# Interface edits in an antibody Fv against a Jiangella SinR family protein

The binder covers a largely helical surface on a SinR family protein from Jiangella. The patch presents leucine and tryptophan side chains among charged and polar neighbours, and adjoining loops add methionine, proline and further charges.

Target sequence: MAMMLVSYDAHTPGHSYDHLLDALEGFGAYWHCLDSTWLVETRMSITQVRDSLWLHMHPDDELLVVDVTGAPASWVGFTRECGDWLRDNLDRPGQT

Starting antibody Fv: VH: QVQLQESGPGLVKPSQTLSLTCSFSGFSDPFALMIPGWIRQPSGKGLEWLAYILHDNSAHYNPSLKSRLTISKDTSKNQVSLKITSVTAADTAVYFCARIEDLTFRYWGQGTLVTVSS VL: DIQMTQSTSSLSASVGDRVTITCRASQRLKRFLAWYQQKPGKAVKLLIYYADKLQSGVPSRFSGSGSGTDYTLTISSLQQEDFATYFCQQYFTSRYTFGQGTKLEIK

Backbone model:
Amino acid sequence: MAMMLVSYDAHTPGHSYDHLLDALEGFGAYWHCLDSTWLVETRMSITQVRDSLWLHMHPDDELLVVDVTGAPASWVGFTRECGDWLRDNLDRPGQT
Amino acid sequence: QVQLQESGPGLVKPSQTLSLTCSFSGFSDPFALMIPGWIRQPSGKGLEWLAYILHDNSAHYNPSLKSRLTISKDTSKNQVSLKITSVTAADTAVYFCARIEDLTFRYWGQGTLVTVSS
Amino acid sequence: DIQMTQSTSSLSASVGDRVTITCRASQRLKRFLAWYQQKPGKAVKLLIYYADKLQSGVPSRFSGSGSGTDYTLTISSLQQEDFATYFCQQYFTSRYTFGQGTKLEIK
Repeated sequence: MAMMLVSYDAHTPGHSYDHLLDALEGFGAYWHCLDSTWLVETRMSITQVRDSLWLHMHPDDELLVVDVTGAPASWVGFTRECGDWLRDNLDRPGQT
Repeated sequence: QVQLQESGPGLVKPSQTLSLTCSFSGFSDPFALMIPGWIRQPSGKGLEWLAYILHDNSAHYNPSLKSRLTISKDTSKNQVSLKITSVTAADTAVYFCARIEDLTFRYWGQGTLVTVSS
Repeated sequence: DIQMTQSTSSLSASVGDRVTITCRASQRLKRFLAWYQQKPGKAVKLLIYYADKLQSGVPSRFSGSGSGTDYTLTISSLQQEDFATYFCQQYFTSRYTFGQGTKLEIK
């Protein structure tokens, strides 16, 4: 399992993003406590994540995916529930 | 070593449903995570994209044929299928399956000819 | 839908020639443009993606260029095995469309 940070600008007028949101929520564990930034746990490769999300988006949008498995992280200002998720999922050793 | 193999009926009568399957083999990543699709080519004509299906089973169709097309995946058999209802002579073509990778059709099968004739 | 036009449907050339095939889109593609090679009875082969990136296993005599609406495929020194039909394809939108093809024939 890998942890992917997903960030996007998905605001093209007239385009529906319901399928993008459904795809992001369809990963195993996910975190969405920022407007346009998610953490998702997945067995997909980074290019598979990118392709599967982009195919729900508009060509004028932007998408970034970063593999953050085992990366150091620091946060502040989240609710207890959002912050607890980060503590429980970002401090874990990577799985193979 | 990787292979995409189309299988189809060869000949279909007008108004019937055309059913195609494609088997994937030799890939190192799970089929469930792939984005398979279909393209066709009428004799002496250009390529026409038909459909692809994402890992979440979200199906995307060429709008010109959308009402007649159904794409599905069978992850237990490593197969993608396409059905085209109410066929006419205009559906006579070589049908290719493909795999999308890096947003392009990275891998193709050899194609299977389907003729619609009485 | 984005119309893809290959103005030349057939082109005659000899082994060793430099060949250029053109493709025009009805709108700008941001370089989301691929080139394919088709030979009878064989799987279609991806040659070039993102306008100028060579696919793994494709000989370096193939190259792509272009931006906006105008794109080209170049074969720098034609080989016997390069006689085939070549298609461009846009993937700027998820409604993929192809050019009608350019058949490269032996002179």

All structures and binding outcomes described here are computational estimates, and none has been measured. Numbering is sequential along each chain and follows no antibody scheme. Binder residues are labelled heavy or light, and each variant is built on and compared with the current lead, the best design up to that point.

In the starting model, heavy Ile35, Tyr52, Leu54 and Leu103 gather around target Leu55. Heavy Leu33 lies against target Arg43 and Met44, and light Phe92 rests on target Pro59. Polar links include a hydrogen bond from heavy Asp29 to target Gln48 and a salt bridge from heavy Asp102 to target Arg50.

## 1. Heavy I35V and light F92Y

For heavy I35V with light F92Y, predicted binding to the target is lower, and the starting design remains the current lead. In CDR-H1, heavy Ile35 packs against target Asp51 and Leu55, whereas valine, one carbon smaller, only grazes target Ser52. In CDR-L3, light Tyr92 keeps the contact with target Pro59 and adds a hydrogen bond to target Asp60. The lost packing may outweigh that bond, although the two edits are not separated.

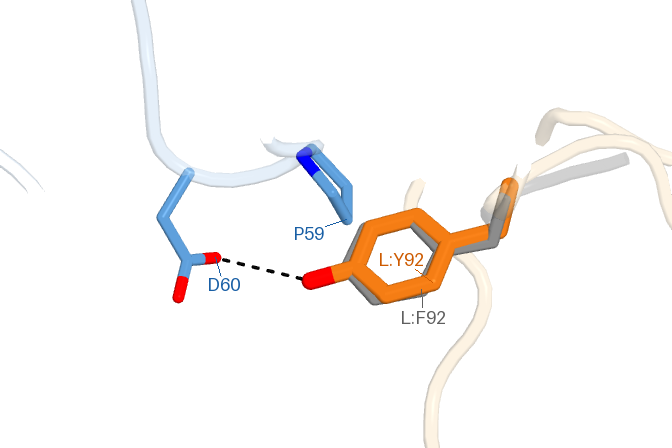
Light F92Y is shown with the old side chain in gray, the new one in orange, and target Pro59 and Asp60 in blue. The close-ups each come from a single predicted structure, whose polar contacts are dashed; a bond that most other predictions lack is treated as absent in the text.

## 2. Heavy D102S and L103I

Under heavy D102S and L103I, interaction with the target is expected to be strongly disfavoured, and neither edit is kept. In the current lead, heavy Asp102 pairs with target Arg50 and makes a backbone hydrogen bond to target Asp51, despite their like charges. Its CDR-H3 neighbour, heavy Leu103, fits against target Asp51, Trp54 and Leu55. The variant cannot be placed reliably on the target, so its contacts are unknown. Serine's lack of charge and isoleucine's branching next to the backbone are both possible causes.

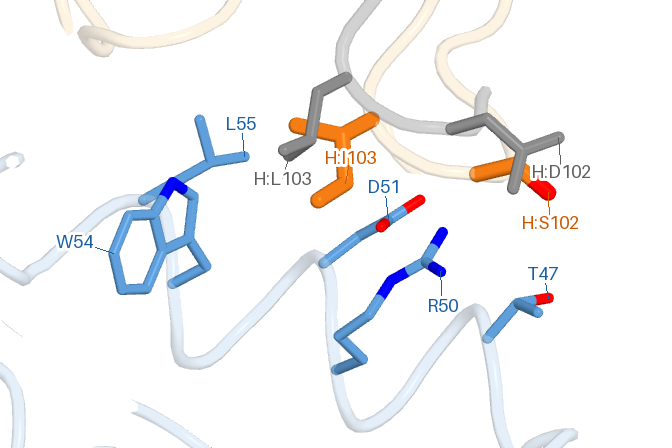
Heavy D102S and L103I are shown with target Thr47, Arg50, Asp51, Trp54 and Leu55.

## 3. Heavy Y52Q, R99T and L103I

With heavy Y52Q, R99T and L103I, the binder's modelled hold on the target is much looser, and the current lead stands. Before the edits, heavy Tyr52 in CDR-H2 and heavy Leu103 both press on target Leu55, while heavy Arg99 in CDR-H3 only brushes target Gln48. Again, no dependable bound arrangement emerges. Disturbed packing around target Leu55 is a plausible explanation. Heavy L103I is shared with the preceding variant, which makes it a suspect without isolating its effect.

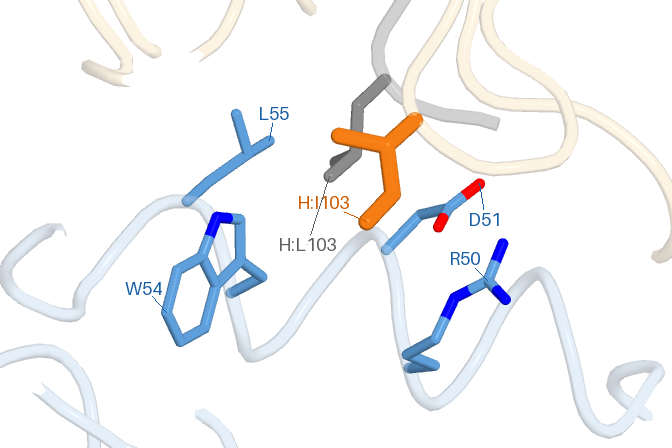
Heavy L103I is shown with target Arg50, Asp51, Trp54 and Leu55.

## 4. Heavy L33F and L54I

In the presence of heavy L33F and L54I, predicted binding appears greatly enhanced, and this variant becomes the current lead. Heavy Phe33 in CDR-H1 meets target Arg43 and Met44, as the leucine does, but an aromatic ring offers a broad face that suits both arginine and methionine. Heavy Ile54 in CDR-H2 retains target Leu55 and His56 and also reaches target Ser52. Either edit, or both, could account for the gain through fuller packing.

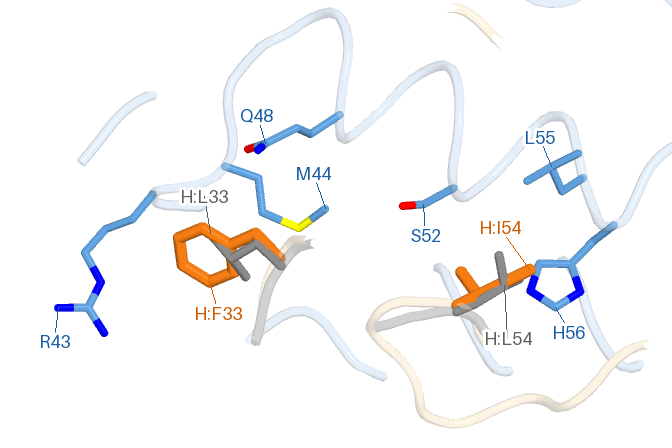
Heavy L33F and L54I are shown with target Arg43, Met44, Gln48, Ser52, Leu55 and His56.

## 5. Heavy F33A and light F92G

The prediction for heavy F33A with light F92G places the variant below the current lead, and it is set aside. Heavy Ala33 gives up the ring's packing on target Arg43 and Met44, leaving faint contact with target Met44 and Gln48. Light Gly92 scarcely reaches target Pro59. Light Phe32 gains a contact with target Trp54, but this apparently cannot make up for removing two aromatic side chains.

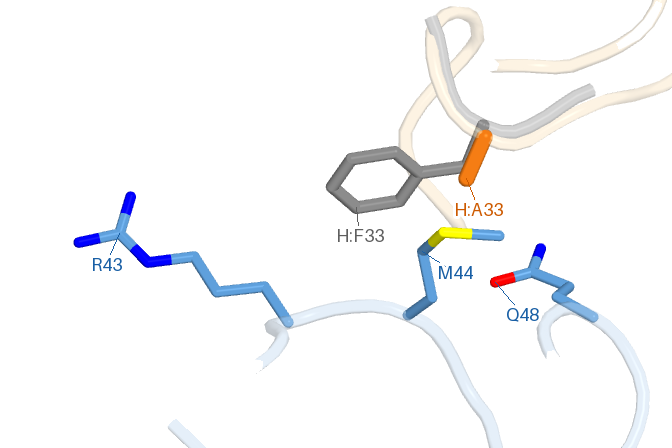
Heavy F33A is shown with target Arg43, Met44 and Gln48.

## 6. Heavy I54F and light F32M

The variant carrying heavy I54F and light F32M is predicted to be a better binder than the current lead, and replaces it. Heavy Phe54 covers the same target residues as the isoleucine: Ser52, Leu55 and His56. Light position 32, in CDR-L1, makes no persistent target contact with either side chain.

The differences lie nearby. Heavy His55 trades a hydrogen bond to target Ser52 for one to the backbone of target Ala23, against which it also packs. Heavy His60 takes over from heavy Asp56 in hydrogen bonding to target His56, and heavy Ile35 loses contact with target Leu55. The larger ring may reseat CDR-H2 favourably, though an indirect contribution from the light edit cannot be excluded.

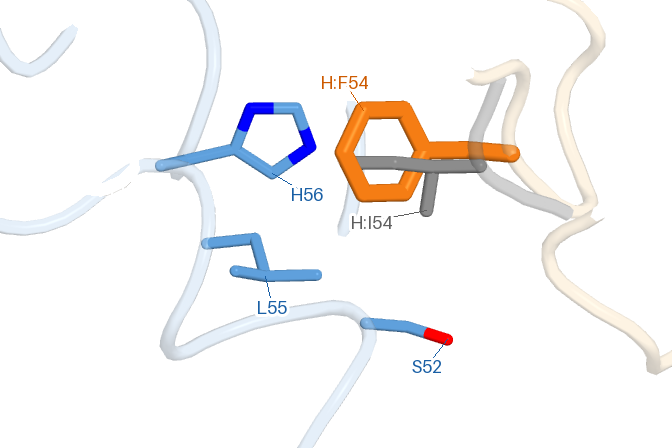
Heavy I54F is shown with target Ser52, Leu55 and His56.

## 7. Heavy H60Y and light F92W

For heavy H60Y with light F92W, computed binding is lower, so the current lead is retained. Heavy His60 in CDR-H2 both packs against and hydrogen bonds to target His56, while tyrosine makes no lasting target contact. Light Trp92 stays on target Pro59 without finding another partner, and heavy His55 gains contact with target Gly26. Loss of the histidine pairing is the most visible candidate for the decline.

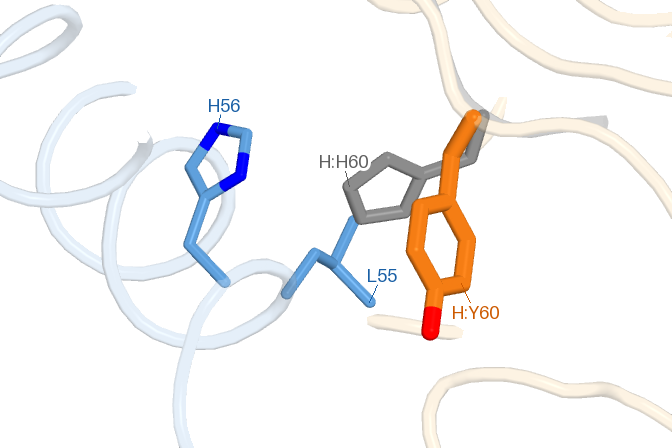
Heavy H60Y is shown with target Leu55 and His56.

## 8. Heavy I35A and light S94M

Under heavy I35A and light S94M, interaction is predicted to be strongly disfavoured, and both edits are dropped. In the current lead, heavy Ile35 lies against target Asp51, and light Ser94 in CDR-L3 against target Leu55. The variant yields no trustworthy pose, so new contacts cannot explain the result. Alanine may leave a gap, consistent with the earlier decline when valine occupies this position, or methionine may crowd a space that fits serine.

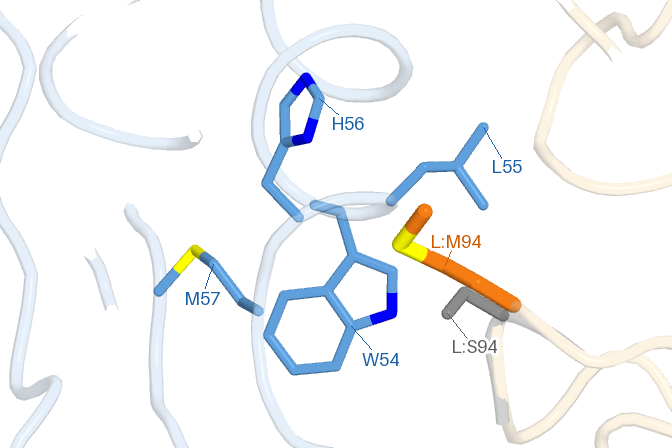
Light S94M, laid onto the earlier design's pose, is shown with target Trp54, Leu55, His56 and Met57.

## 9. Heavy F31I and D56N, and light F92Y

With heavy F31I, heavy D56N and light F92Y, the modelled hold on the target is tighter, and all three edits pass into the current lead. Heavy Asp56 in CDR-H2 only skims target Asp22, Ala23 and Gly26, whereas asparagine hydrogen bonds to the backbone of target Asp22. The amide supplies a donor and removes a negative charge beside an acidic residue, which plausibly helps.

Heavy position 31 in CDR-H1 has no regular target contact before or after, and light Tyr92 simply preserves the packing on target Pro59. Heavy Ile35 also gains contact with target Ser52. The individual contributions remain unresolved.

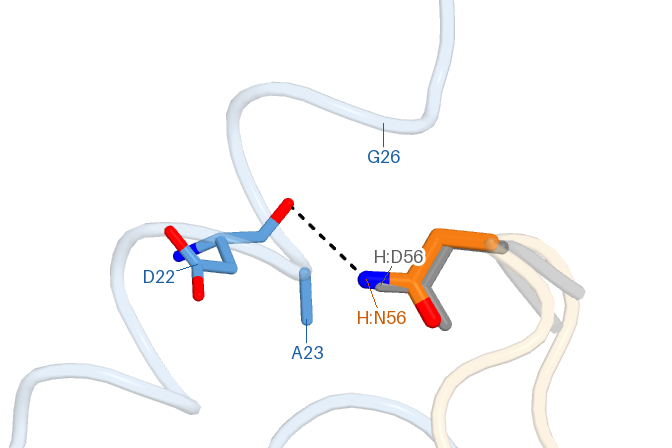
Heavy D56N is shown with target Asp22, Ala23 and Gly26.

## 10. Heavy F33A and N56D

In the presence of heavy F33A and N56D, predicted binding appears greatly diminished, and the current lead is unchanged. Heavy Ala33 makes a backbone hydrogen bond to target Gln48 but no longer covers target Arg43 and Met44. Heavy Asp56 loses the hydrogen bond to target Asp22 and keeps only marginal contact there and at target Ala23. Weakening two separate parts of the interface probably underlies the large decline.

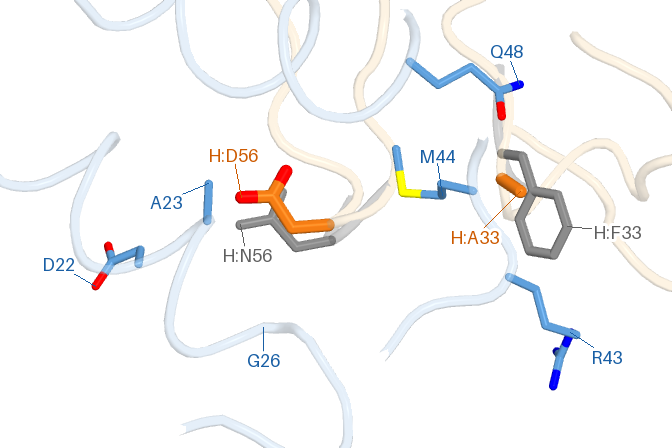
Heavy F33A and N56D are shown with target Asp22, Ala23, Gly26, Arg43, Met44 and Gln48.

## 11. Heavy F33Y and H55F, and light S94G

The prediction for heavy F33Y, heavy H55F and light S94G places the variant about level with the current lead, which is kept. Heavy Tyr33 preserves the aromatic contact with target Arg43 and Met44. In CDR-H2, heavy Phe55 retains histidine's packing on target Ala23, Gly26, Phe27 and Met44 and adds target Ser52, but cannot hydrogen bond to the target Ala23 backbone.

Light Gly94 hardly touches target Leu55, and light Tyr96 loses that contact too. The bond from heavy Asn56 to target Asp22 and the packing of heavy Ile35 on target Ser52 also disappear. Added aromatic surface may offset these losses, so the individual edits need not be neutral.

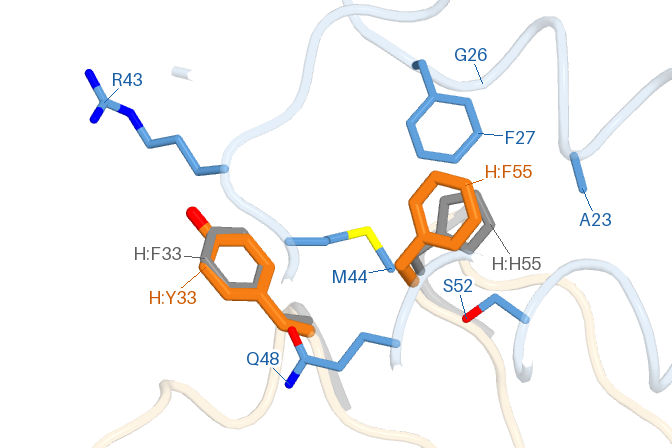
Heavy F33Y and H55F are shown with target Ala23, Gly26, Phe27, Arg43, Met44, Gln48 and Ser52.

## 12. Heavy F33A and N56D, and light Y92F

The variant carrying heavy F33A, heavy N56D and light Y92F is predicted to be a worse binder than the current lead and is not adopted. Heavy Ala33 again leaves target Arg43 and Met44 largely uncovered, and heavy Asp56 lacks the bond to target Asp22. Light Phe92 sits on target Pro59 as tyrosine does. The decline is milder than in variant 10, which differs only at light position 92. The tyrosine hydroxyl therefore seems to offer no advantage in this background, although the contacts do not explain the difference.

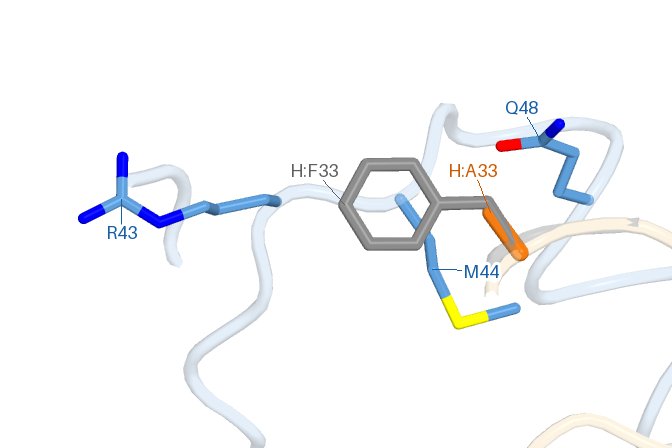
Heavy F33A is shown beside target Arg43, Met44 and Gln48.

## 13. Heavy Y52W and F54H, and light Y92I

For heavy Y52W, heavy F54H and light Y92I, computed binding is much lower, and the current lead stands. Heavy Trp52 keeps target Leu55 and adds target His56. Heavy His54 hydrogen bonds to target His56 and the backbone of target Ser52, but loses phenylalanine's packing on target Leu55. Light Ile92 remains on target Pro59, while light Lys30 and Ser94 gain hydrogen bonds to the backbones of target Pro59 and Leu55, respectively.

Meanwhile, heavy His55 releases target Ala23, and heavy Asn56 loses its bond to target Asp22. New hydrogen bonds must repay the cost of stripping water from polar groups, and here they seem insufficient to replace the lost contacts.

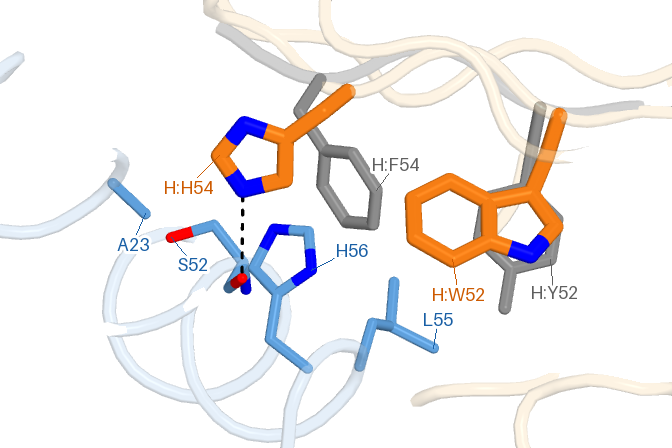
Heavy Y52W and F54H are shown with target Ala23, Ser52, Leu55 and His56.

## 14. Heavy Y52M and L103K

Under heavy Y52M and L103K, interaction is expected to be strongly disfavoured, and neither edit is kept. Heavy Met52 only grazes target Leu55, where tyrosine packs against it. Heavy Lys103 retains the backbone hydrogen bond to target Asp51 and the contact with target Trp54, but loses packing on target Asp51 and Leu55 and brings a positive charge near target Arg50. Heavy Ile100 and light Tyr96 also come away from target Leu55. Charge repulsion and a disrupted hydrophobic cluster may both contribute.

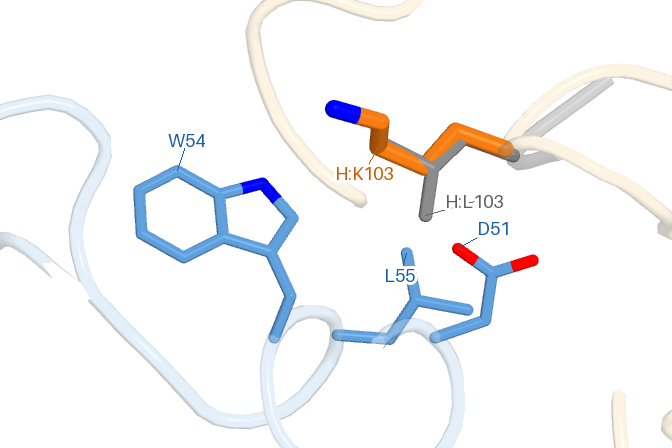
Heavy L103K is shown with target Asp51, Trp54 and Leu55.

## 15. Heavy H55M and S58Q

With heavy H55M and S58Q, the modelled hold on the target is much looser, and the current lead is retained. Heavy Met55 keeps target Phe27 and Met44 but loses target Ala23 and Gly26, including the backbone hydrogen bond. The bond from heavy Asn56 to target Asp22 goes as well. Also in CDR-H2, heavy Gln58 packs against target His19 and His56 and hydrogen bonds to the latter, which serine hardly reaches. Since phenylalanine at heavy position 55 appears tolerated despite loss of the same two bonds, reduced ring packing or a shift imposed by glutamine is the likelier cause.

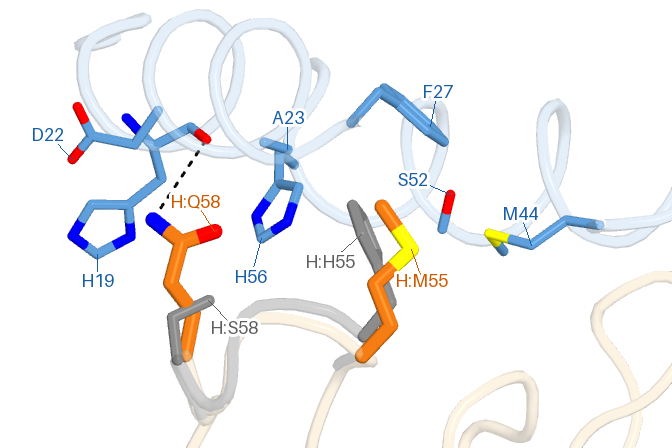
Heavy H55M and S58Q are shown with target His19, Asp22, Ala23, Phe27, Met44, Ser52 and His56.

## The resulting design

The best design overall is variant 9, with a confidently modelled interface and far better predicted binding than the start. It carries heavy F31I, L33F, L54F and D56N, and light F32M and F92Y.

Final sequence: VH: QVQLQESGPGLVKPSQTLSLTCSFSGFSDPIAFMIPGWIRQPSGKGLEWLAYIFHNNSAHYNPSLKSRLTISKDTSKNQVSLKITSVTAADTAVYFCARIEDLTFRYWGQGTLVTVSS VL: DIQMTQSTSSLSASVGDRVTITCRASQRLKRMLAWYQQKPGKAVKLLIYYADKLQSGVPSRFSGSGSGTDYTLTISSLQQEDFATYFCQQYYTSRYTFGQGTKLEIK

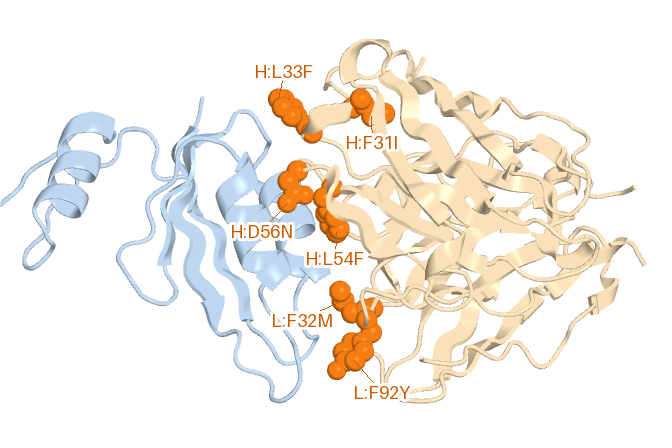
The whole final complex is shown with the target in pale blue, the binder in pale orange, and side chains that differ from the start as orange spheres.

## What the target wants from a binder

The predictions favour a hydrophobic enclosure around target Leu55, formed by heavy Tyr52, Phe54, Ile100 and Leu103 with light Ser94 and Tyr96. Beside it, they favour the bulk of isoleucine at heavy position 35 and an acidic heavy Asp102 facing target Arg50. Because the edits come in groups, these preferences are inferences.

Around that centre, the models favour an aromatic ring at heavy position 33 over target Arg43 and Met44, and histidine or possibly phenylalanine at heavy position 55 against target Ala23, Gly26 and Phe27. Heavy Asn56 suits the backbone of target Asp22, and heavy His60 suits target His56. Either phenylalanine or tyrosine serves at light position 92 against target Pro59.

The predictions disfavour variants that shrink heavy positions 33 or 35, replace heavy Tyr52, put methionine at heavy position 55, or put isoleucine or lysine at heavy position 103. They also give little reward for new hydrogen bonds gained at the expense of existing packing.